# Side-chain replacements in a nanobody against a nucleotidyl transferase domain protein

The site on this polymerase nucleotidyl transferase domain-containing protein posed a mixed chemical problem. Aromatic and aliphatic side chains lay among aspartates and an arginine, so a binder had to cover greasy surface while giving nearby charges partners or access to water. All structures and binding outcomes here came from computation, not experiment.

Target sequence: MWYNAHMVPTLEEISEKVRPVFEKYGVTRARIFGSYARGEARPDSDVDILVSPPPSMGLFEYMDLHEQLEHELGRPVDVVSEGSINKYFRPYIMLDLKLLYEK

Starting nanobody (VHH) sequence: EVQLLESGGGLVQPGGSLRLSCAASGRTSRIHLLAWFRQAPGKERELVSEIFDSVRINYADSVKGRFTISRDNSKNTLYLQMNSLKPEDTAVYYCNAVRLTFFGDLDYWGQGTLVTVSS

Computed backbone of the complex, before any changes:
Amino acid sequence: MWYNAHMVPTLEEISEKVRPVFEKYGVTRARIFGSYARGEARPDSDVDILVSPPPSMGLFEYMDLHEQLEHELGRPVDVVSEGSINKYFRPYIMLDLKLLYEK
Amino acid sequence: EVQLLESGGGLVQPGGSLRLSCAASGRTSRIHLLAWFRQAPGKERELVSEIFDSVRINYADSVKGRFTISRDNSKNTLYLQMNSLKPEDTAVYYCNAVRLTFFGDLDYWGQGTLVTVSS
Repeated sequence: MWYNAHMVPTLEEISEKVRPVFEKYGVTRARIFGSYARGEARPDSDVDILVSPPPSMGLFEYMDLHEQLEHELGRPVDVVSEGSINKYFRPYIMLDLKLLYEK
Repeated sequence: EVQLLESGGGLVQPGGSLRLSCAASGRTSRIHLLAWFRQAPGKERELVSEIFDSVRINYADSVKGRFTISRDNSKNTLYLQMNSLKPEDTAVYYCNAVRLTFFGDLDYWGQGTLVTVSS
């Protein structure tokens, strides 16, 4: 939908759209960070999501997950694995986190 | 691909000031952390200051109150204003940008700009 890409969705709307995708790919928890989490998002803002993926998720599963999330949300999505964040970044990201999905 | 180019280094007397710039070009989207590091002769590279998402700032204890980091997103440029410079601030100063990815992070580094504080 063209008009969905011109509006800033609420976190509740994002959560509803991403739930079936996260269930399909075995993600156990997803949290949002960045401008959406801080209430500073604009219509052209990326959706920054921190996920806890299953241990078996490799490149192809990641690419499928990423593509499906962008399809459902109609906008660019940045997906970061919680296990891949080094401890240097973790304090900064943790300050903004809000829950999107939990199994 | 991200390219970083530092400028603004030079020779200055103790108590003086310099402003360093770091121009970023290429794929600069999704860079959440920008930083200044420095390396003095014979020492390890150390963090000077960093800025996360243009909102969260940290400084090394040795530079607090004297140095100010800032970012101009319209110019894709990171700055370091250095006041009350001391001989121990003499170092090559490096710009660092970090992109977060699903599989880890990617670091980008400039080539450095020399700051010399000497009488």

Numbering ran sequentially along each chain, not by an antibody scheme. Each variant carried replacements in the binder and was compared with the baseline, the best design up to that point.

## p.Asp53Gly

Glycine replaced Asp53 in CDR2, which had lain against target Arg38 and formed a salt bridge with it. Predicted affinity fell, and the starting design remained the baseline. The variant could not be placed reliably, but losing the charge pair was a plausible cause.

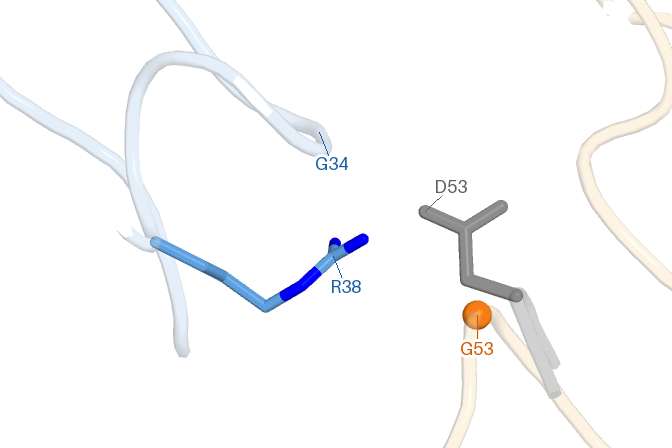
Binder p.Asp53Gly is shown near target Gly34 and Arg38, with the old side chain gray, the new residue orange and target residues blue. In every panel, a dashed line is a polar contact in that particular model; the text follows the consensus of the predictions, so the two can differ.

## p.Asp53Asn and p.Asp107Glu

Here Asp53, the partner of target Arg38, became an amide, while Asp107 in CDR3, which lacked a stable contact, was lengthened. The pair lowered predicted affinity and gave no dependable pose. Since asparagine kept aspartate's shape, charge seemed to matter at position 53, although Glu107 may have contributed.

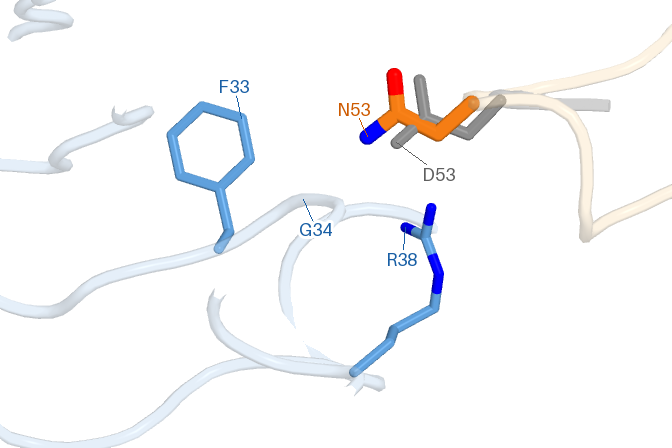
Binder p.Asp53Asn is shown with target Phe33, Gly34 and Arg38.

## p.Phe52Val and p.Leu100Tyr

In CDR2, Phe52 had touched target Phe89, Tyr92 and Ile93; in CDR3, Leu100 had met target Val80 and Phe89. Predicted affinity fell sharply when both were replaced. No trustworthy complex emerged, but valine may have left a gap, or tyrosine may have crowded the hydrophobic patch.

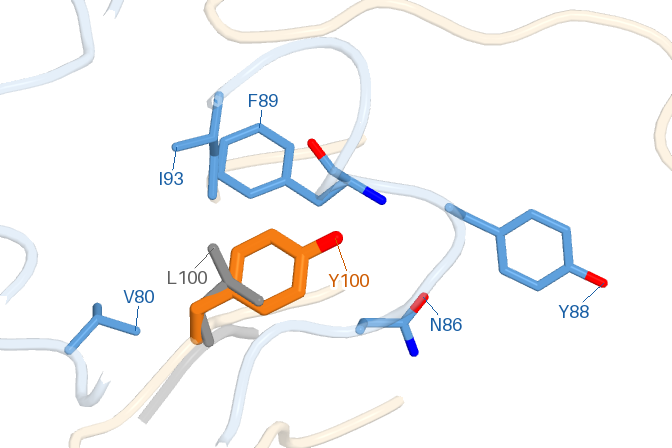
Binder p.Leu100Tyr is shown among target Val80, Asn86, Tyr88, Phe89 and Ile93.

## p.Glu50Gln

This replacement neutralized Glu50 in CDR2, which had rested on target Tyr92 and hydrogen-bonded to it. Predicted affinity rose, and the variant became the baseline.

Gln50 bonded to the backbone of target Tyr88 and lay against target Phe89 and Tyr92. Binder Phe52 traded those two rings for target Phe33, binder Leu100 lost target Phe89, and binder Asp53 gained a bond to the backbone of target Gly34. The amide's ability to donate a hydrogen bond may have favored this shifted arrangement.

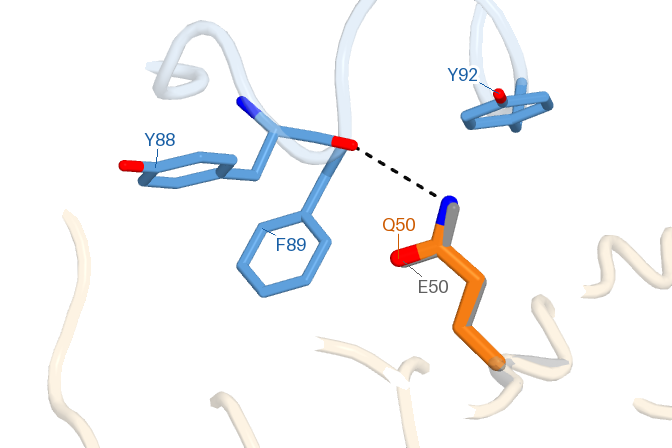
Binder p.Glu50Gln is shown by target Tyr88, Phe89 and Tyr92, with the old binder laid onto the new pose.

## p.Arg30Tyr, p.Phe52Leu and p.Asp53Asn

Arg30 in CDR1 had formed salt bridges with target Asp46 and Asp78. Binder Phe52 had touched target Phe33 and Ile93, and binder Asp53 had engaged target Gly34 and Arg38. A large fall in predicted affinity followed, with no reliable pose. Removing charge pairs from two loops may have been costly, though the smaller leucine could also have mattered.

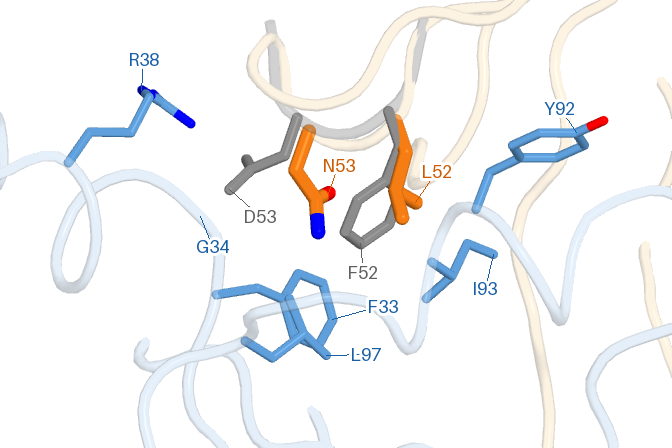
Binder p.Phe52Leu and p.Asp53Asn are laid onto the earlier pose near target Phe33, Gly34, Arg38 and Ile93.

## p.Arg30Ser, p.Phe52Trp and p.Arg56Tyr

Binder Arg30 had paired with target Asp46 and Asp78, and binder Phe52 had met target Phe33 and Ile93. Arg56 in CDR2 had lain along target Tyr92 and Leu95, bonding to the latter's backbone and pairing with target Asp96. Together the replacements raised predicted affinity, and all three joined Gln50 in the baseline.

Ser30 hydrogen-bonded to target Asp78 and, through its backbone, to target Asp46. Trp52 spanned target Phe89, Tyr92 and Ile93, while Tyr56 covered target Tyr92, Leu95 and Asp96 and bonded to that aspartate. Binder Gln50 switched its bond to target Tyr92. Broader aromatic coverage of this helical surface probably helped, but no single replacement could be credited.

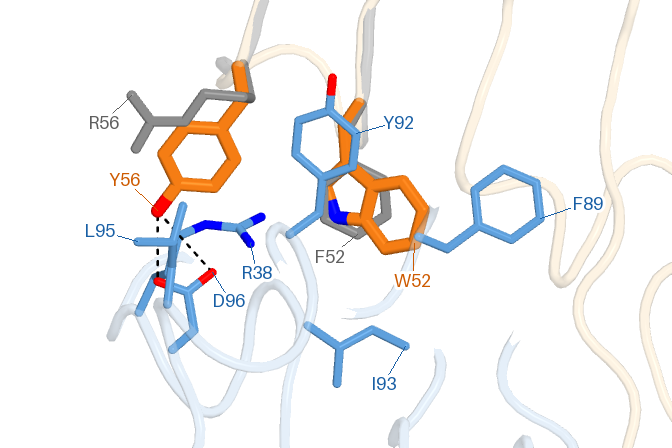
Binder p.Arg56Tyr and p.Phe52Trp are shown by target Phe89, Tyr92, Ile93, Leu95 and Asp96, with the old binder laid onto the new pose.

## p.Ser29Lys, p.His32Arg and p.Tyr56Asp

In CDR1, Ser29 had grazed target Asp46, and His32 had touched target Phe33 and bonded to target Asp48. Binder Tyr56 had covered target Tyr92, Leu95 and Asp96. Predicted affinity fell steeply. Arg32 formed salt bridges with target Asp48 and Asp78, but Lys29 stayed peripheral and Asp56 retained only target Tyr92. Losing the ring and placing an acid near target Asp96 may have outweighed the new charge pairs.

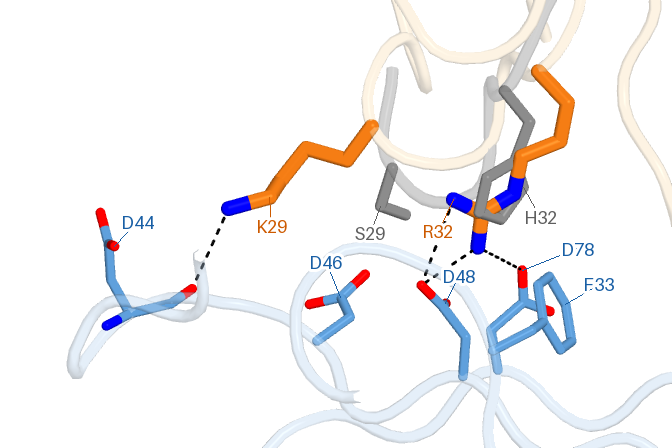
Binder p.His32Arg and p.Ser29Lys are shown with target Phe33, Asp46, Asp48 and Asp78.

## p.Phe102Trp and p.Phe103Val

In CDR3, Phe102 had nestled among target Val51, Pro53, Met57, Tyr62, Val79 and Ser81, while Phe103 had covered target Gly58, Leu59 and Tyr62. The variant's predicted affinity was far lower. Trp102 occupied the same pocket but lost a backbone bond to target Val79, and Val103 merely brushed target Ser84. Either the disturbed backbone or the uncovered patch could have been responsible.

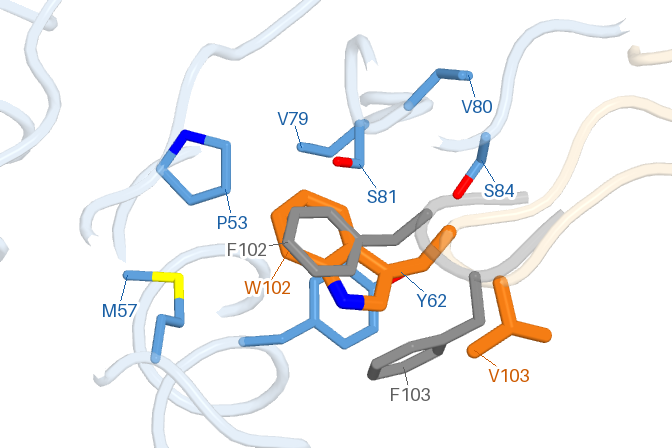
Binder p.Phe102Trp and p.Phe103Val are shown with target Pro53, Met57, Tyr62, Val79 and Ser84.

## p.Trp52Tyr, p.Val55Gln and p.Asp105Phe

In CDR2, Trp52 had spanned target Phe89, Tyr92 and Ile93, and Val55 had touched target Arg38. Asp105 in CDR3 had rested on target Phe89. Predicted affinity fell. Tyr52 no longer reached target Ile93, Gln55 stayed against target Arg38, and Phe105 met target Asn86 instead. Thinner hydrophobic coverage was one possible explanation.

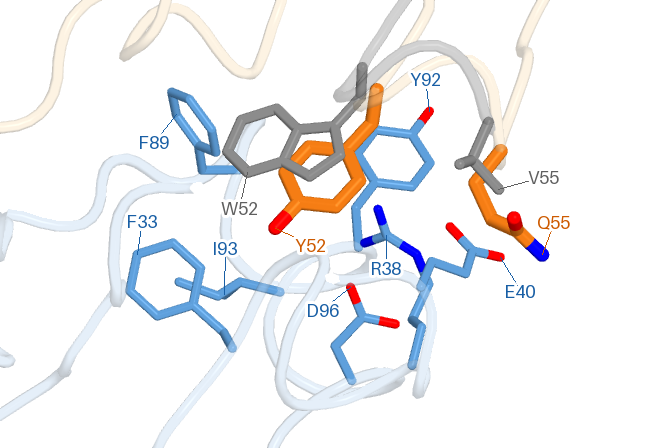
Binder p.Trp52Tyr and p.Val55Gln are shown near target Arg38, Phe89, Tyr92 and Ile93.

## p.His32Tyr

Tyrosine replaced binder His32, which had sat against target Phe33 and Asp48 and bonded to the latter. This alone caused a large fall in predicted affinity. Tyr32 kept those contacts and added a bond to target Asp78, while binder Asp53 lost its packing against target Arg38. The contacts did not explain so large a loss.

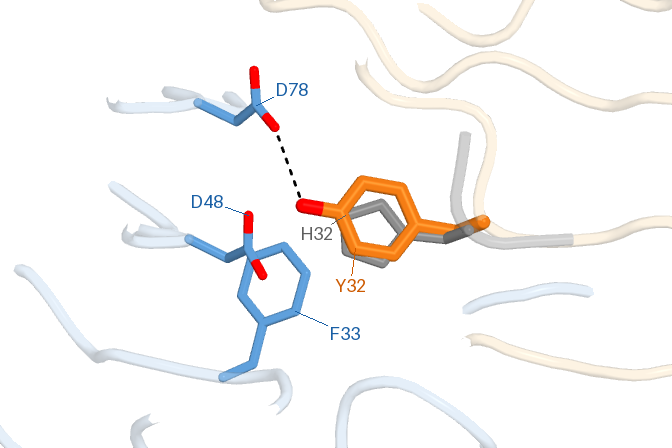
Binder p.His32Tyr is shown beside target Phe33, Asp48 and Asp78.

## p.Trp52Phe, p.Arg99His and p.Asp105Pro

Binder Trp52 had covered target Phe89, Tyr92 and Ile93. In CDR3, Arg99 had no lasting contact and Asp105 had touched target Phe89. Predicted affinity declined. All three positions kept their contact patterns, but binder Asp53 now lay near target Asp48 and Asp96, and binder Leu100 lost target Phe33. Charge repulsion and looser packing may have contributed.

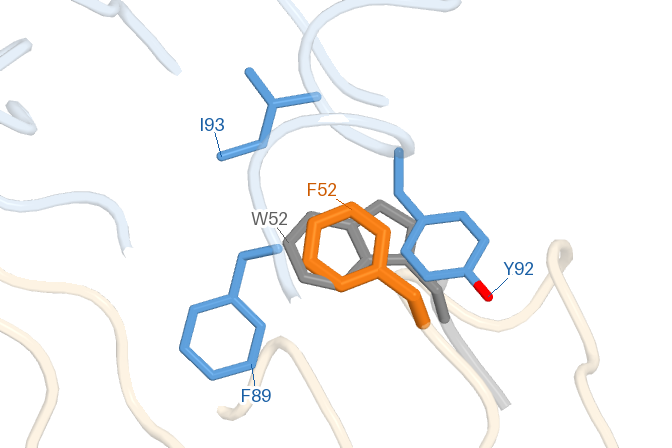
Binder p.Trp52Phe is shown against target Phe89, Tyr92 and Ile93.

## p.Ser29Tyr, p.Val55Glu and p.Asp105Gln

Binder Ser29 had skimmed target Asp46, while binder Val55 and Asp105 had leaned on target Arg38 and Phe89, respectively. Replacing them sent predicted affinity sharply down. Without a credible pose the cause stayed unclear, although an acid introduced near target Arg38 evidently did not rescue the combination.

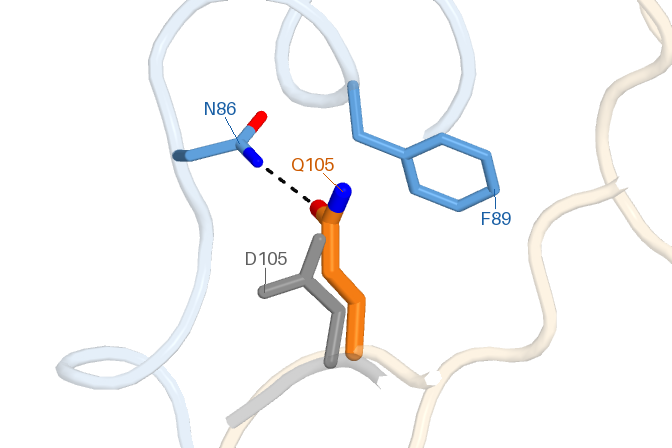
Binder p.Asp105Gln is shown with target Asn86 and Phe89.

## p.Tyr56Trp, p.Leu100Arg and p.Phe103Gly

Binder Tyr56 had engaged target Tyr92, Leu95 and Asp96. In CDR3, Leu100 had touched target Phe33 and Phe89, and Phe103 had covered target Gly58, Leu59 and Tyr62. Predicted affinity fell heavily, and the binder's placement was uncertain. Likely liabilities included a charge on hydrophobic surface and the loss of the ring at position 103.

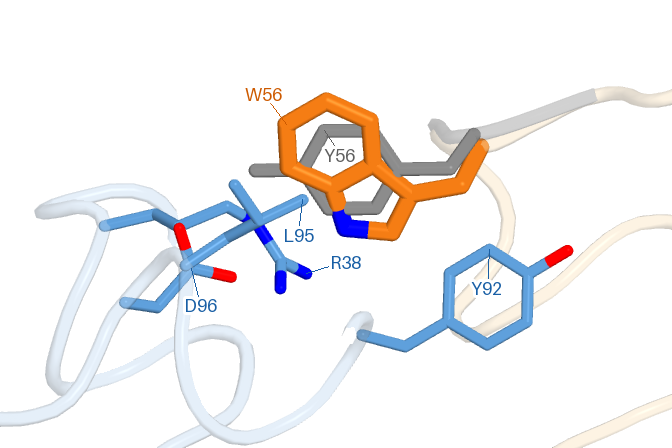
Binder p.Tyr56Trp is laid onto the earlier pose near target Arg38, Tyr92, Leu95 and Asp96.

## p.His32Val and p.Val98Tyr

Binder His32 had contacted target Phe33 and Asp48, and Val98 in CDR3 had touched target Phe89. The result was a steep drop in predicted affinity. Tyr98 kept that contact and bonded to target Asn86, but Val32 had no steady partner. Losing histidine's interactions plausibly cost more than tyrosine supplied.

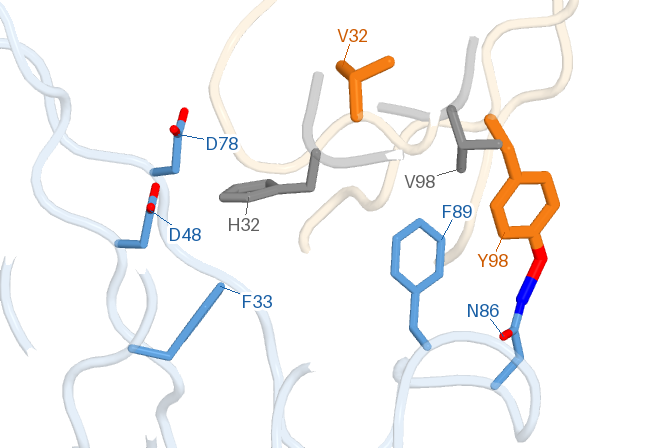
Binder p.Val98Tyr and p.His32Val are shown with target Phe33, Asp48, Asn86 and Phe89.

## p.Leu33Phe, p.Leu100Ile and p.Asp105Ser

Binder Leu33 in CDR1, Leu100 and Asp105 had all touched target Phe89, with Leu100 also reaching target Phe33. Predicted affinity was essentially unchanged, and the baseline was retained. The new phenylalanine and isoleucine still met target Phe89, the isoleucine exchanging target Phe33 for Val80, while Ser105 made only glancing contact. Preserved hydrophobic character probably explained the tolerance.

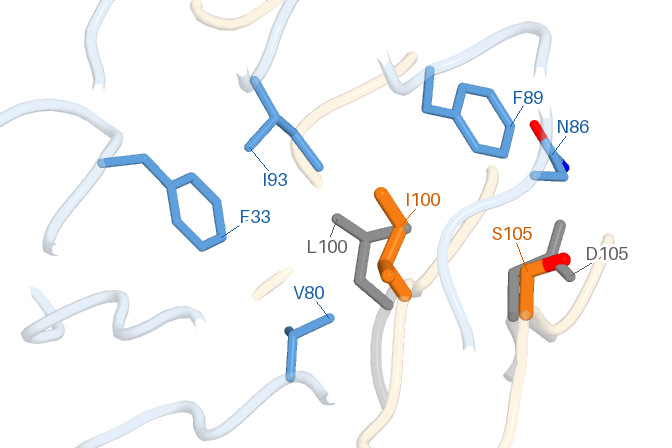
Binder p.Leu100Ile and p.Asp105Ser are shown near target Phe33, Val80, Asn86 and Phe89.

## p.Gln50Glu and p.Asp105Pro

Binder Gln50, hydrogen-bonded to target Tyr92, reverted to glutamate, and binder Asp105, resting on target Phe89, became proline. Predicted affinity rose, and both replacements were kept.

Glu50 bonded to and packed against target Tyr92, Pro105 stayed on target Phe89, and the backbone of binder Thr101 gained a bond to target Ser84. Proline may have stiffened CDR3, and the preference at position 50 may have changed with its neighbors, since glutamine had been favored earlier. Their contributions were not separated.

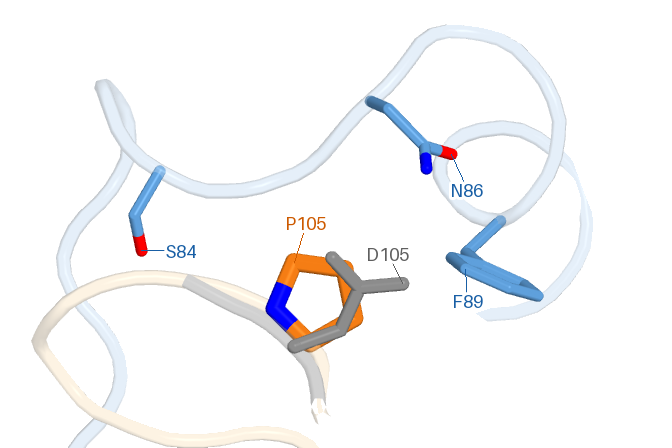
Binder p.Asp105Pro is shown with target Ser84, Asn86 and Phe89.

## The resulting design

This last variant was the best overall, differing from the start by p.Arg30Ser, p.Phe52Trp, p.Arg56Tyr and p.Asp105Pro. Its predicted affinity was far higher than the starting design's, and its interface was modelled with moderate confidence.

Final sequence: EVQLLESGGGLVQPGGSLRLSCAASGRTSSIHLLAWFRQAPGKERELVSEIWDSVYINYADSVKGRFTISRDNSKNTLYLQMNSLKPEDTAVYYCNAVRLTFFGPLDYWGQGTLVTVSS

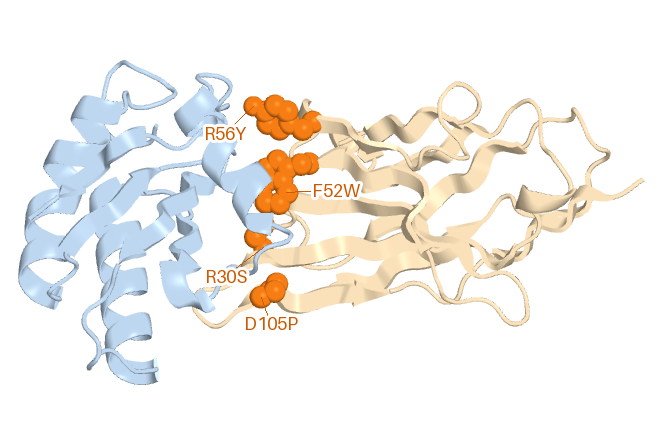
The whole final complex is shown with the target pale blue, the binder pale orange and side chains that differ from the start as orange spheres.

## What the predictions favored

The predictions favored aromatic coverage of two surfaces. Binder Trp52 and Tyr56 covered the helical face from target Phe89 to Asp96, while binder Phe102 and Phe103 occupied the pocket and patch around target Tyr62. Nonpolar side chains at binder positions 33, 98 and 100 surrounded target Phe89, joined by proline at 105.

Among polar contacts, the models preferred binder His32 against target Asp48 and binder Asp53 against target Arg38. Binder position 50 suited a hydrogen-bonding glutamate or glutamine, depending on context.

The changes to avoid, although mostly tested in combination, were neutralizing binder position 53, replacing its histidine at 32, shrinking its rings at 52 or 103, and placing an acid at 56 or a bulky polar residue at 100. Extra hydrogen bonds or salt bridges did not by themselves ensure higher predicted affinity.